# Reading the interface of a minibinder for a gene transfer agent family protein

The target is a gene transfer agent family protein, or possibly one domain of it. Its binding site combines hydrophobic side chains from a helix and a strand, neighbouring strand glutamates, and a long, acidic loop near the C-terminus.

Target sequence: MSASLRAEIVLEWGDGEYAFALRGKEIEELEHICGKVGIGAIYQRVMLGVWFWGDIYNTVRLGLIGGGMGAVEAKRLTDMYIGREKPAVLVTGPNNPETVAKAILNAAFHGVGDIDTGEPKAGENPATE

The starting binder is a 74-residue helical miniprotein: SNYTIEQLIAMLEARQRKAKEQLKAKGKLSEREIEIAALRIQTKLLRMAPNEEDKAKLREAANRIFAKIVKEMQ

All structures here are computed, and every verdict on binding is a prediction drawn from a modelled interface, with nothing measured. Each round mutates the baseline, meaning the best binder so far, and mutations always refer to binder residues.

## Round 1

Problem: Binder Arg15 rests against target Gly118, while binder Arg47 forms a salt bridge with target Glu17. What follows from Arg15→His and Arg47→Tyr?

Solution: Predicted binding is reduced, and the variant has no reliable placement on the target. Tyrosine cannot supply the charge that paired with the glutamate, a plausible cost, though either mutation could be responsible.

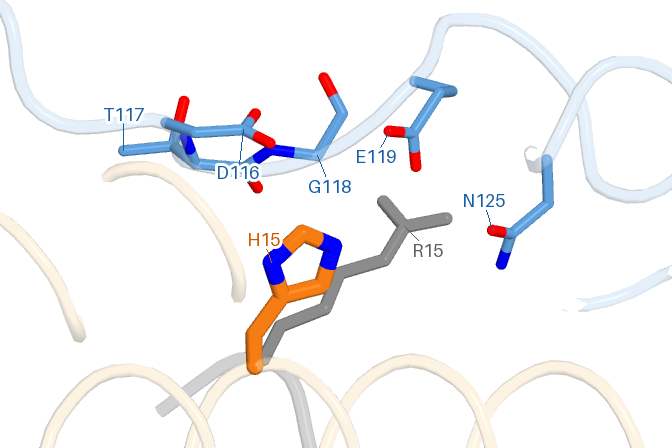
Arg15→His near target Thr117 and Gly118, overlaid on the baseline pose, with the old side chain gray, the new one orange and target residues blue. Only one of the repeated predictions is pictured each time, with dashes for its possible hydrogen bonds; a bond that most other predictions lack is treated as absent in the text.

## Round 2

Problem: Binder Tyr3, in a loop, has no steady target partner, and Gln42 in helix 2 only grazes target Glu12. Do Tyr3→Phe and Gln42→Leu matter?

Solution: The variant is predicted to bind more weakly, and its docking is uncertain. Both mutations remove polar groups, but the sparse original contacts do not explain the loss.

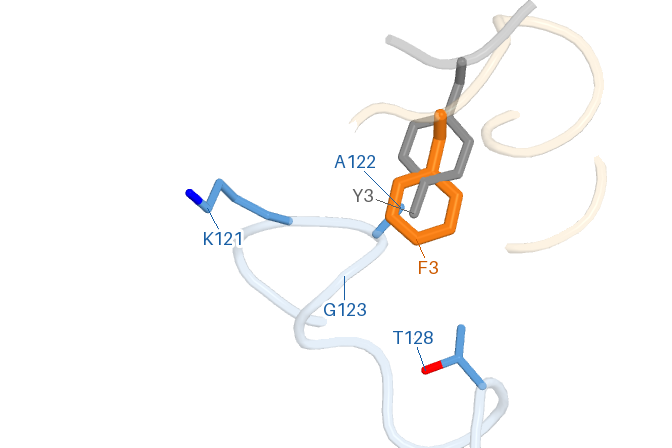
Tyr3→Phe near target Lys121 and Ala122, overlaid on the baseline pose.

## Round 3

Problem: Binder Ile36 lies against Ala103 and Asn106 of the target helix. How does Ile36→Tyr fare alongside Arg47→Gly, which replaces the partner of target Glu17?

Solution: Predicted affinity is lower, with no trustworthy model of the complex. Tyrosine may crowd the helix, while glycine gives up a salt bridge and could loosen binder helix 2.

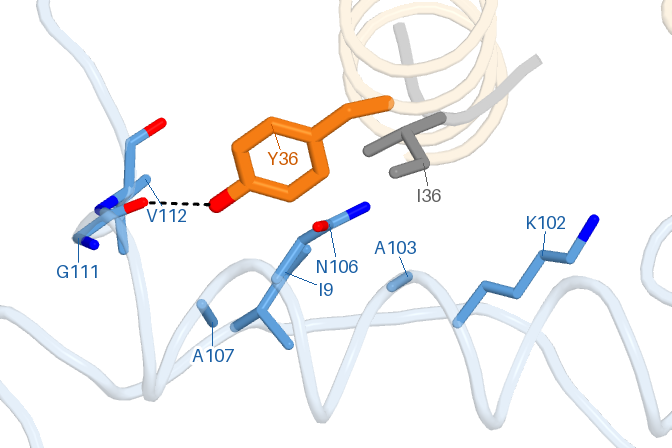
Ile36→Tyr beside target Ala103 and Asn106.

## Round 4

Problem: Arg59 in binder helix 3 pairs with target Glu12. What happens when Arg59→Tyr accompanies Arg15→His, next to target Gly118?

Solution: Weaker binding is predicted, and the new contacts cannot be assigned. Giving up two positive charges probably suits this acidic site poorly.

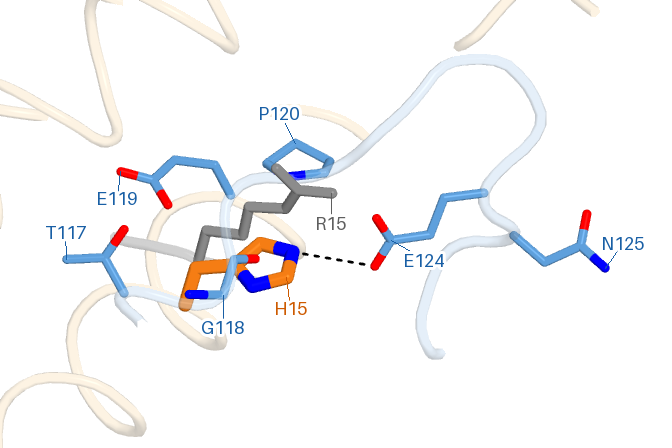
Arg15→His near target Gly118, Glu119 and Glu124.

## Round 5

Problem: Binder Gln22 touches target Ile115 and hydrogen-bonds to the target backbone at Asp116; binder Leu39 nestles among target Leu11, Thr99 and Val100. What do Gln22→Glu and Leu39→Tyr do?

Solution: They lower predicted affinity and leave the binder's position unclear. Glutamate may be repelled by the aspartate, and tyrosine may be too bulky for the leucine's niche.

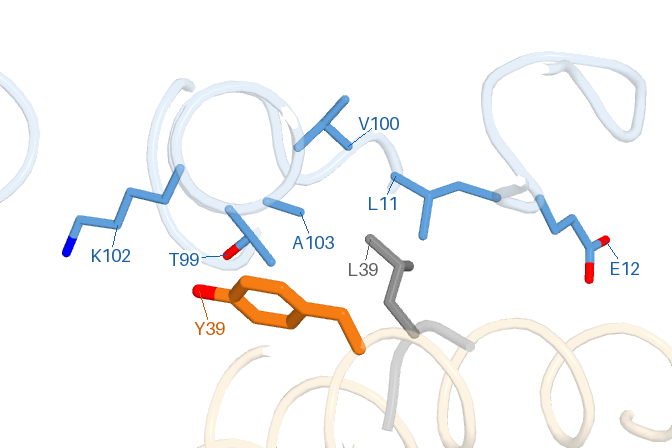
Leu39→Tyr among target Leu11, Thr99 and Val100.

## Round 6

Problem: Binder Ala19 brushes target Ile115, and binder Lys44 hydrogen-bonds to target Thr117. What is the effect of Ala19→Ser with Lys44→Arg?

Solution: Predicted binding is essentially unchanged, so the baseline stays. Serine remains small and arginine remains positive, which may explain the tolerance, although the modelled arrangement is too uncertain to check.

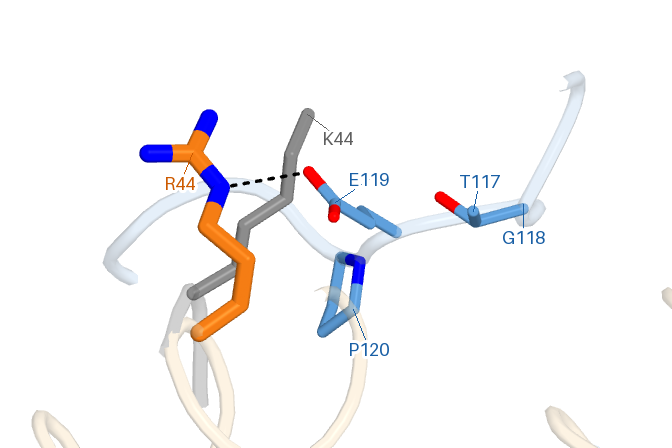
Lys44→Arg near target Thr117 and Glu119.

## Round 7

Problem: Binder Thr43 sits against target Val10, Leu11, Glu12 and Glu17, hydrogen-bonding to the Glu12 backbone. Binder Met11 has no consistent partner. How do Met11→Gln and Thr43→Arg perform?

Solution: Predicted binding is reduced, and no dependable complex emerges. Despite the nearby glutamates, arginine may simply be too long for a position so close to the strand.

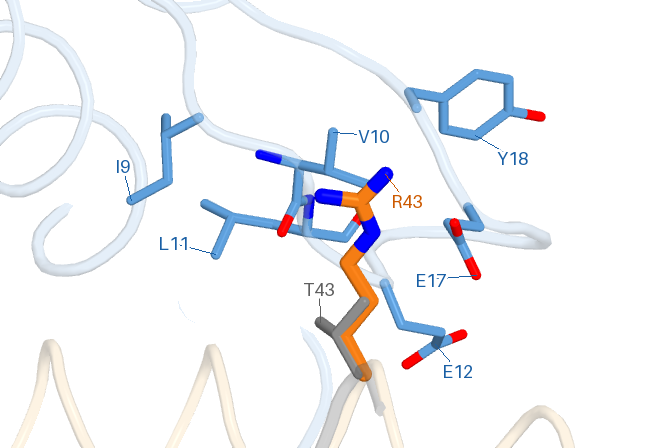
Thr43→Arg against target Leu11, Glu12 and Glu17, overlaid on the baseline pose.

## Round 8

Problem: Binder Ile41 contacts target Thr117. What if Ile41→Leu is combined with Leu39→Tyr, at the position facing target Leu11, Thr99 and Val100?

Solution: The pair is predicted to bind more weakly, without a clear docking geometry. Tyrosine at position 39 is shared with round 5, making it the likelier cause, though neither round isolates it.

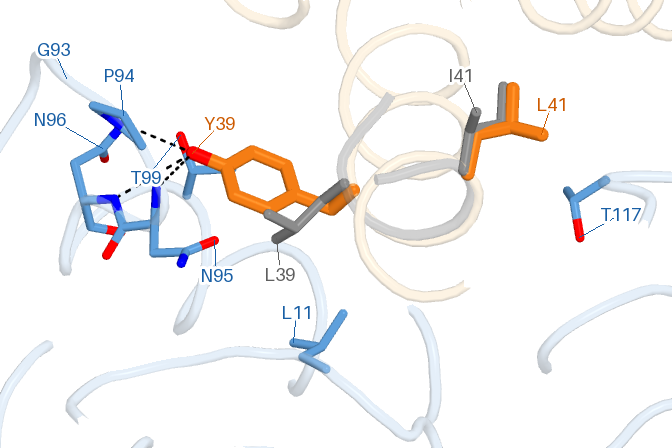
Leu39→Tyr and Ile41→Leu with target Leu11, Thr99 and Thr117.

## Round 9

Problem: Binder Gln42 lies at the edge of target Glu12, and binder Arg47 pairs with target Glu17. Where do Gln42→Asp and Arg47→Asn lead?

Solution: Predicted affinity drops. The interface cannot be read reliably, but adding a negative charge and removing a positive one is likely unfavourable opposite glutamates.

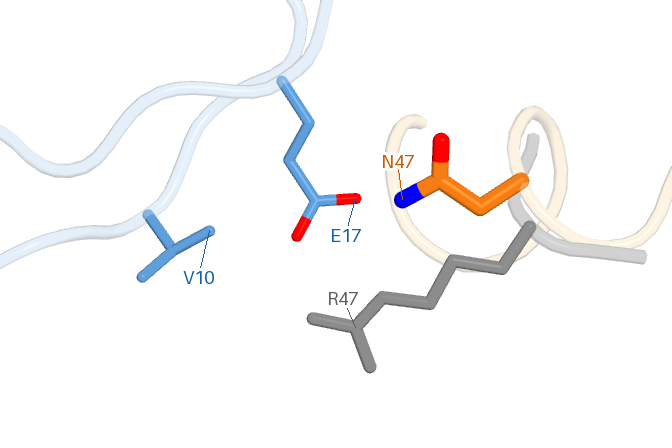
Arg47→Asn near target Val10 and Glu17, overlaid on the baseline pose.

## Round 10

Problem: Binder Ile36 meets target Ala103 and Asn106; one turn along, Arg40 leans on target Ile9 and Thr117. What comes of Ile36→Met and Arg40→Tyr?

Solution: Binding is predicted to weaken, and the placement is doubtful. A rigid ring may fit between strand and loop less well than flexible arginine, though the methionine could also contribute.

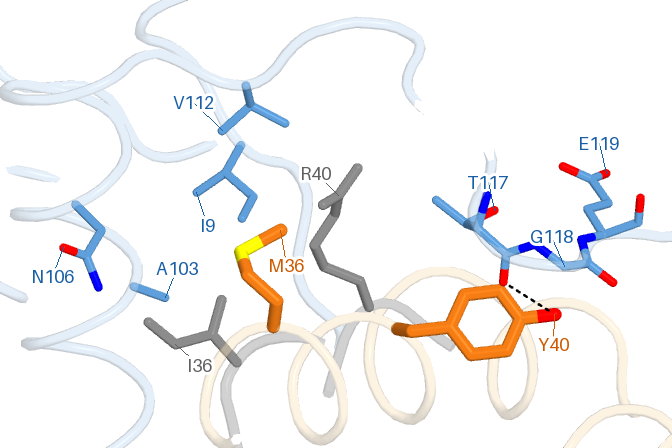
Arg40→Tyr and Ile36→Met with target Ile9, Ala103, Asn106 and Thr117.

## Round 11

Problem: Binder Lys18 forms a salt bridge with target Asp116. How does Lys18→Arg combine with Arg40→Ile, beside target Ile9 and Thr117?

Solution: Predicted binding is reduced, with the contacts unresolved. Position 18 keeps its charge, so suspicion falls on the shorter, uncharged isoleucine.

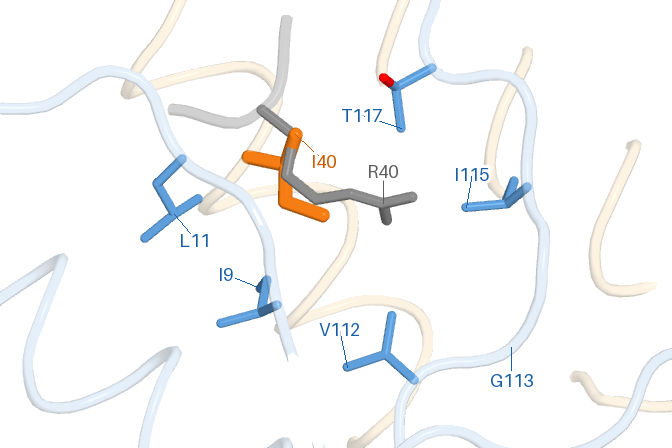
Arg40→Ile near target Ile9, Val112 and Thr117.

## Round 12

Problem: Leu23 and Lys26 in binder helix 1 both touch target Ile115. What changes with Leu23→Met and Lys26→Arg?

Solution: Predicted affinity is about the same, and the starting design remains the baseline. The arginine adds a salt bridge to target Asp114, and binder Phe66 reaches target Pro94. However, the methionine only skims target Ile115, and binder Gln22 loses packing against target Asp116, so gains and losses may cancel.

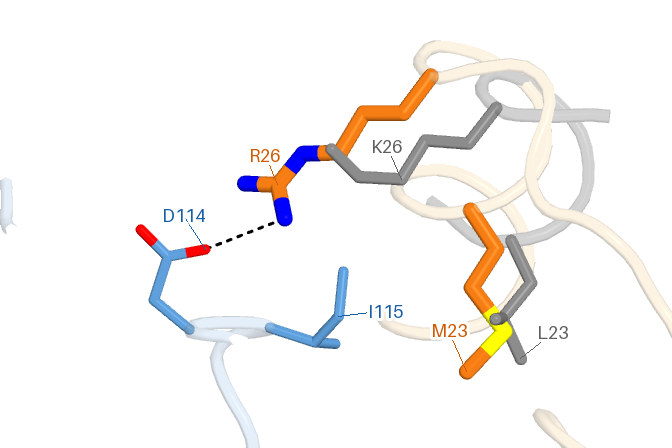
Lys26→Arg and Leu23→Met beside target Asp114 and Ile115.

## Round 13

Problem: In binder helix 2, Glu33 scarcely reaches target Asn106, and Met48 makes glancing contact with target Pro120. What do Glu33→Met and Met48→Tyr do?

Solution: Predicted binding is improved, and both mutations enter the baseline. The methionine packs against target Ile115, while the tyrosine rests on target Pro120 and hydrogen-bonds to target Glu119. Aromatic rings pair well with proline, and methionine suits a hydrophobic neighbour, so either may help hold the loop.

Other contacts shift too. Binder Tyr3 and Met11 reach target Pro120, and binder Arg15 bonds to the target backbone at Thr117. Meanwhile, binder Lys18 and Gln22 lose their polar links to target Asp116.

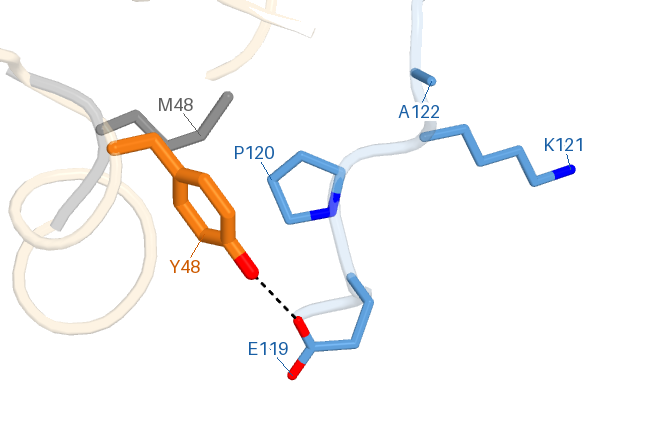
Met48→Tyr beside target Glu119 and Pro120.

## Round 14

Problem: Binder Lys26 now holds target Asp114 through a salt bridge and a backbone hydrogen bond, while binder Arg59 pairs with target Glu12. How do Lys26→Tyr and Arg59→Gln fare?

Solution: Predicted affinity is lower. The tyrosine only brushes target Ser4 and Asp114, the glutamine finds no steady partner, and binder Lys28 also releases the aspartate. Lost charge pairing is the likely reason.

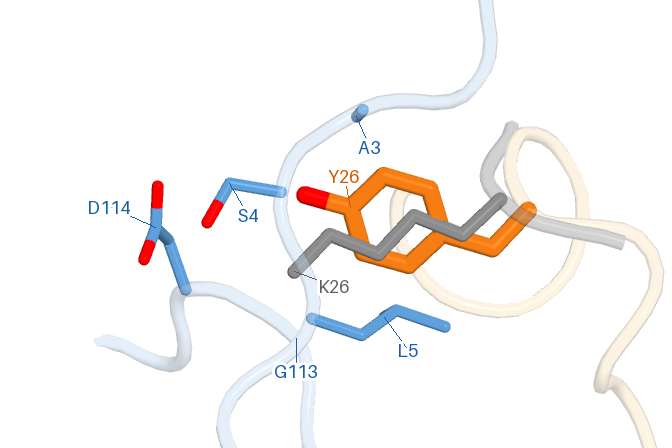
Lys26→Tyr near target Ser4 and Asp114, with the baseline binder overlaid on the variant's pose.

## Round 15

Problem: Binder Arg32 touches target Met47. Binder Thr43 contacts target Val10, Leu11, Glu12 and Glu17, with a hydrogen bond to the Glu12 backbone. What results from Arg32→Asn and Thr43→Ala?

Solution: This variant is predicted to bind far more tightly and becomes the baseline. The asparagine hydrogen-bonds to target Lys102 and the backbone of target Met47, while the alanine contacts just target Leu11. Binder Met33 gains target Asn106, although binder Lys26 and Lys44 lose hydrogen bonds to the loop.

Removing arginine may relieve repulsion from the target lysine, and small, helix-favouring alanine may seat better against the strand, even without threonine's hydrogen bond. Their separate contributions are unknown.

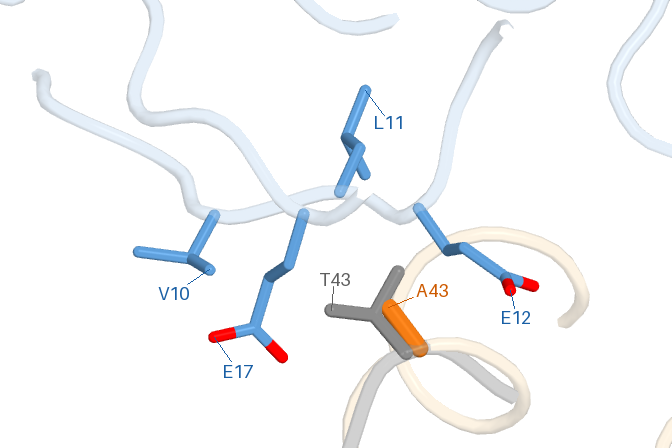
Thr43→Ala facing target Val10, Leu11, Glu12 and Glu17.

## Round 16

Problem: Binder Asn32 bonds to target Met47 and Lys102, and binder Leu39 sits among target Leu11, Asn95, Thr99 and Val100. What about Asn32→Asp with Leu39→Pro?

Solution: Predicted binding is sharply reduced. The aspartate forms a salt bridge with target Lys102 but loses the backbone bond, and the proline retains only target Leu11. Binder Met33 and Ile36 both leave target Ile115. Proline lacks a backbone amide hydrogen and probably distorts helix 2.

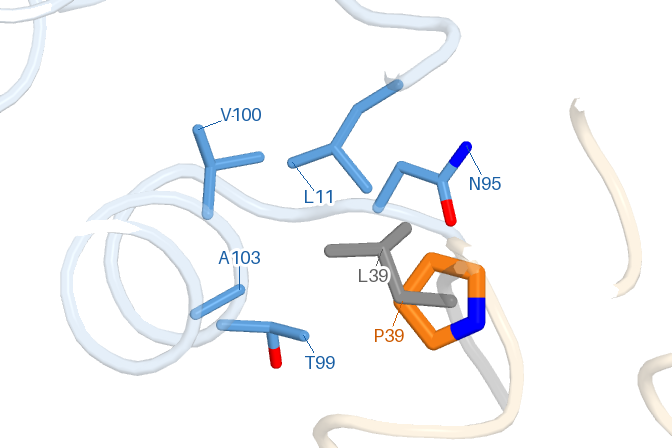
Leu39→Pro among target Leu11, Asn95, Thr99 and Val100.

## Round 17

Problem: Binder Gln7 touches target Pro126. Binder Arg40 lies along target Ile9, Val112, Ile115 and Thr117, hydrogen-bonding to the Val112 backbone. How do Gln7→Tyr and Arg40→Tyr compare?

Solution: Predicted affinity is much lower. Binder Tyr7 shifts to target Glu124 and Asn125. Binder Tyr40 contacts target Ile9, Leu11 and Ile115 but makes no backbone bond, and binder Glu35 ends up near the like-charged target Glu98. Together with rounds 10 and 11, this suggests that hydrophobic packing cannot replace arginine's polar tip.

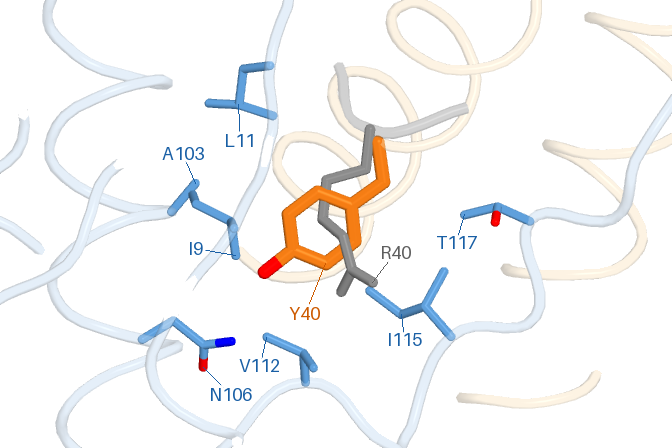
Arg40→Tyr among target Ile9, Leu11, Val112 and Ile115.

## Round 18

Problem: Binder Arg47 and Arg59 form salt bridges with target Glu17 and Glu12, respectively. What happens with Arg47→Tyr and Arg59→Leu?

Solution: Far weaker binding is predicted, and the binder can no longer be placed with confidence. Neither replacement is charged, so the variant probably loses its electrostatic hold on the strands.

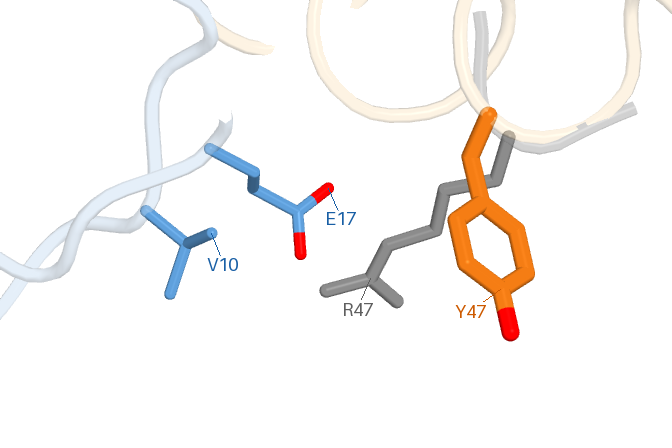
Arg47→Tyr near target Val10 and Glu17, overlaid on the baseline pose.

## Round 19

Problem: Binder Lys26 pairs with target Asp114, and binder Leu39 contacts target Leu11, Asn95, Thr99 and Val100. What is the effect of Lys26→Tyr and Leu39→Ala?

Solution: Predicted binding is reduced, so the baseline stands. The tyrosine has no lasting contact, the alanine hardly reaches the target, and binder Lys28 again loses target Asp114. An underfilled niche and missing salt bridges could both contribute.

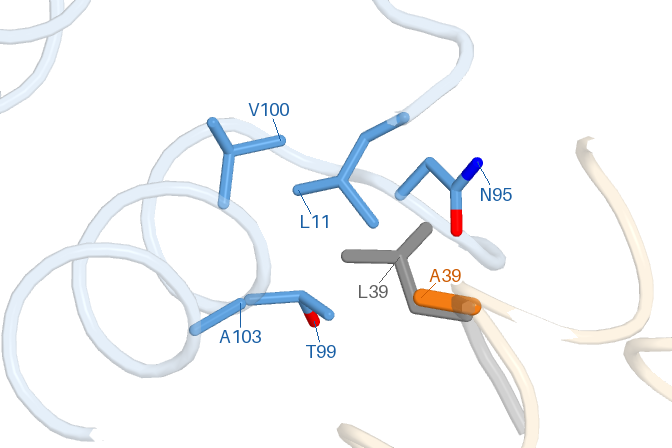
Leu39→Ala among target Leu11, Asn95, Thr99 and Val100.

## The resulting design and what the target wants

The best design of the series carries Arg32→Asn, Glu33→Met, Thr43→Ala and Met48→Tyr, and is predicted to bind far more tightly than the start.

Final sequence: SNYTIEQLIAMLEARQRKAKEQLKAKGKLSENMIEIAALRIQAKLLRYAPNEEDKAKLREAANRIFAKIVKEMQ

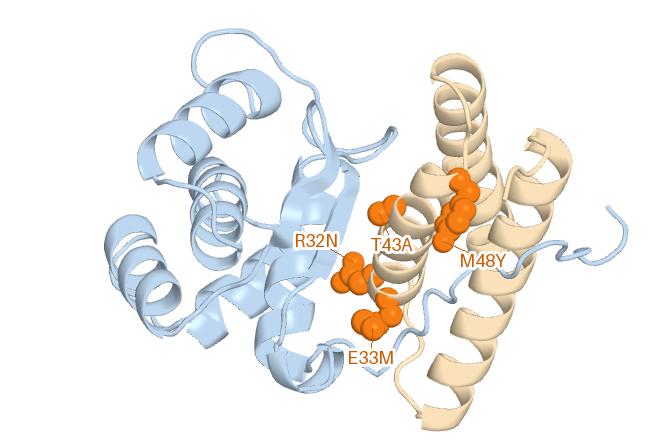
The final complex, with the target pale blue, the binder pale orange and side chains that differ from the start as orange spheres.

Because mutations come in pairs, preferences at single positions are inferences. Binder helix 2 carries most of the interface, and the predictions favour carefully sized nonpolar residues at its centre: Ile36 against the target helix, Leu39 between helix and strand, and small Ala43 over target Leu11.

Around that centre, they favour positive charges facing the target's acids: binder Arg47 for Glu17, binder Arg59 for Glu12, and binder Lys26 and Lys28 for Asp114. Binder Arg15 and Arg40 add hydrogen bonds to the long loop's backbone. That loop also appears to suit hydrophobic binder Met33 at target Ile115 and aromatic binder Tyr48 at target Pro120, while neutral, polar binder Asn32 complements target Lys102.

The predictions argue against removing those positive charges, adding acids opposite acids, or placing bulky residues at binder positions 36 and 43. At position 39, they favour keeping leucine over larger tyrosine, smaller alanine or helix-breaking proline.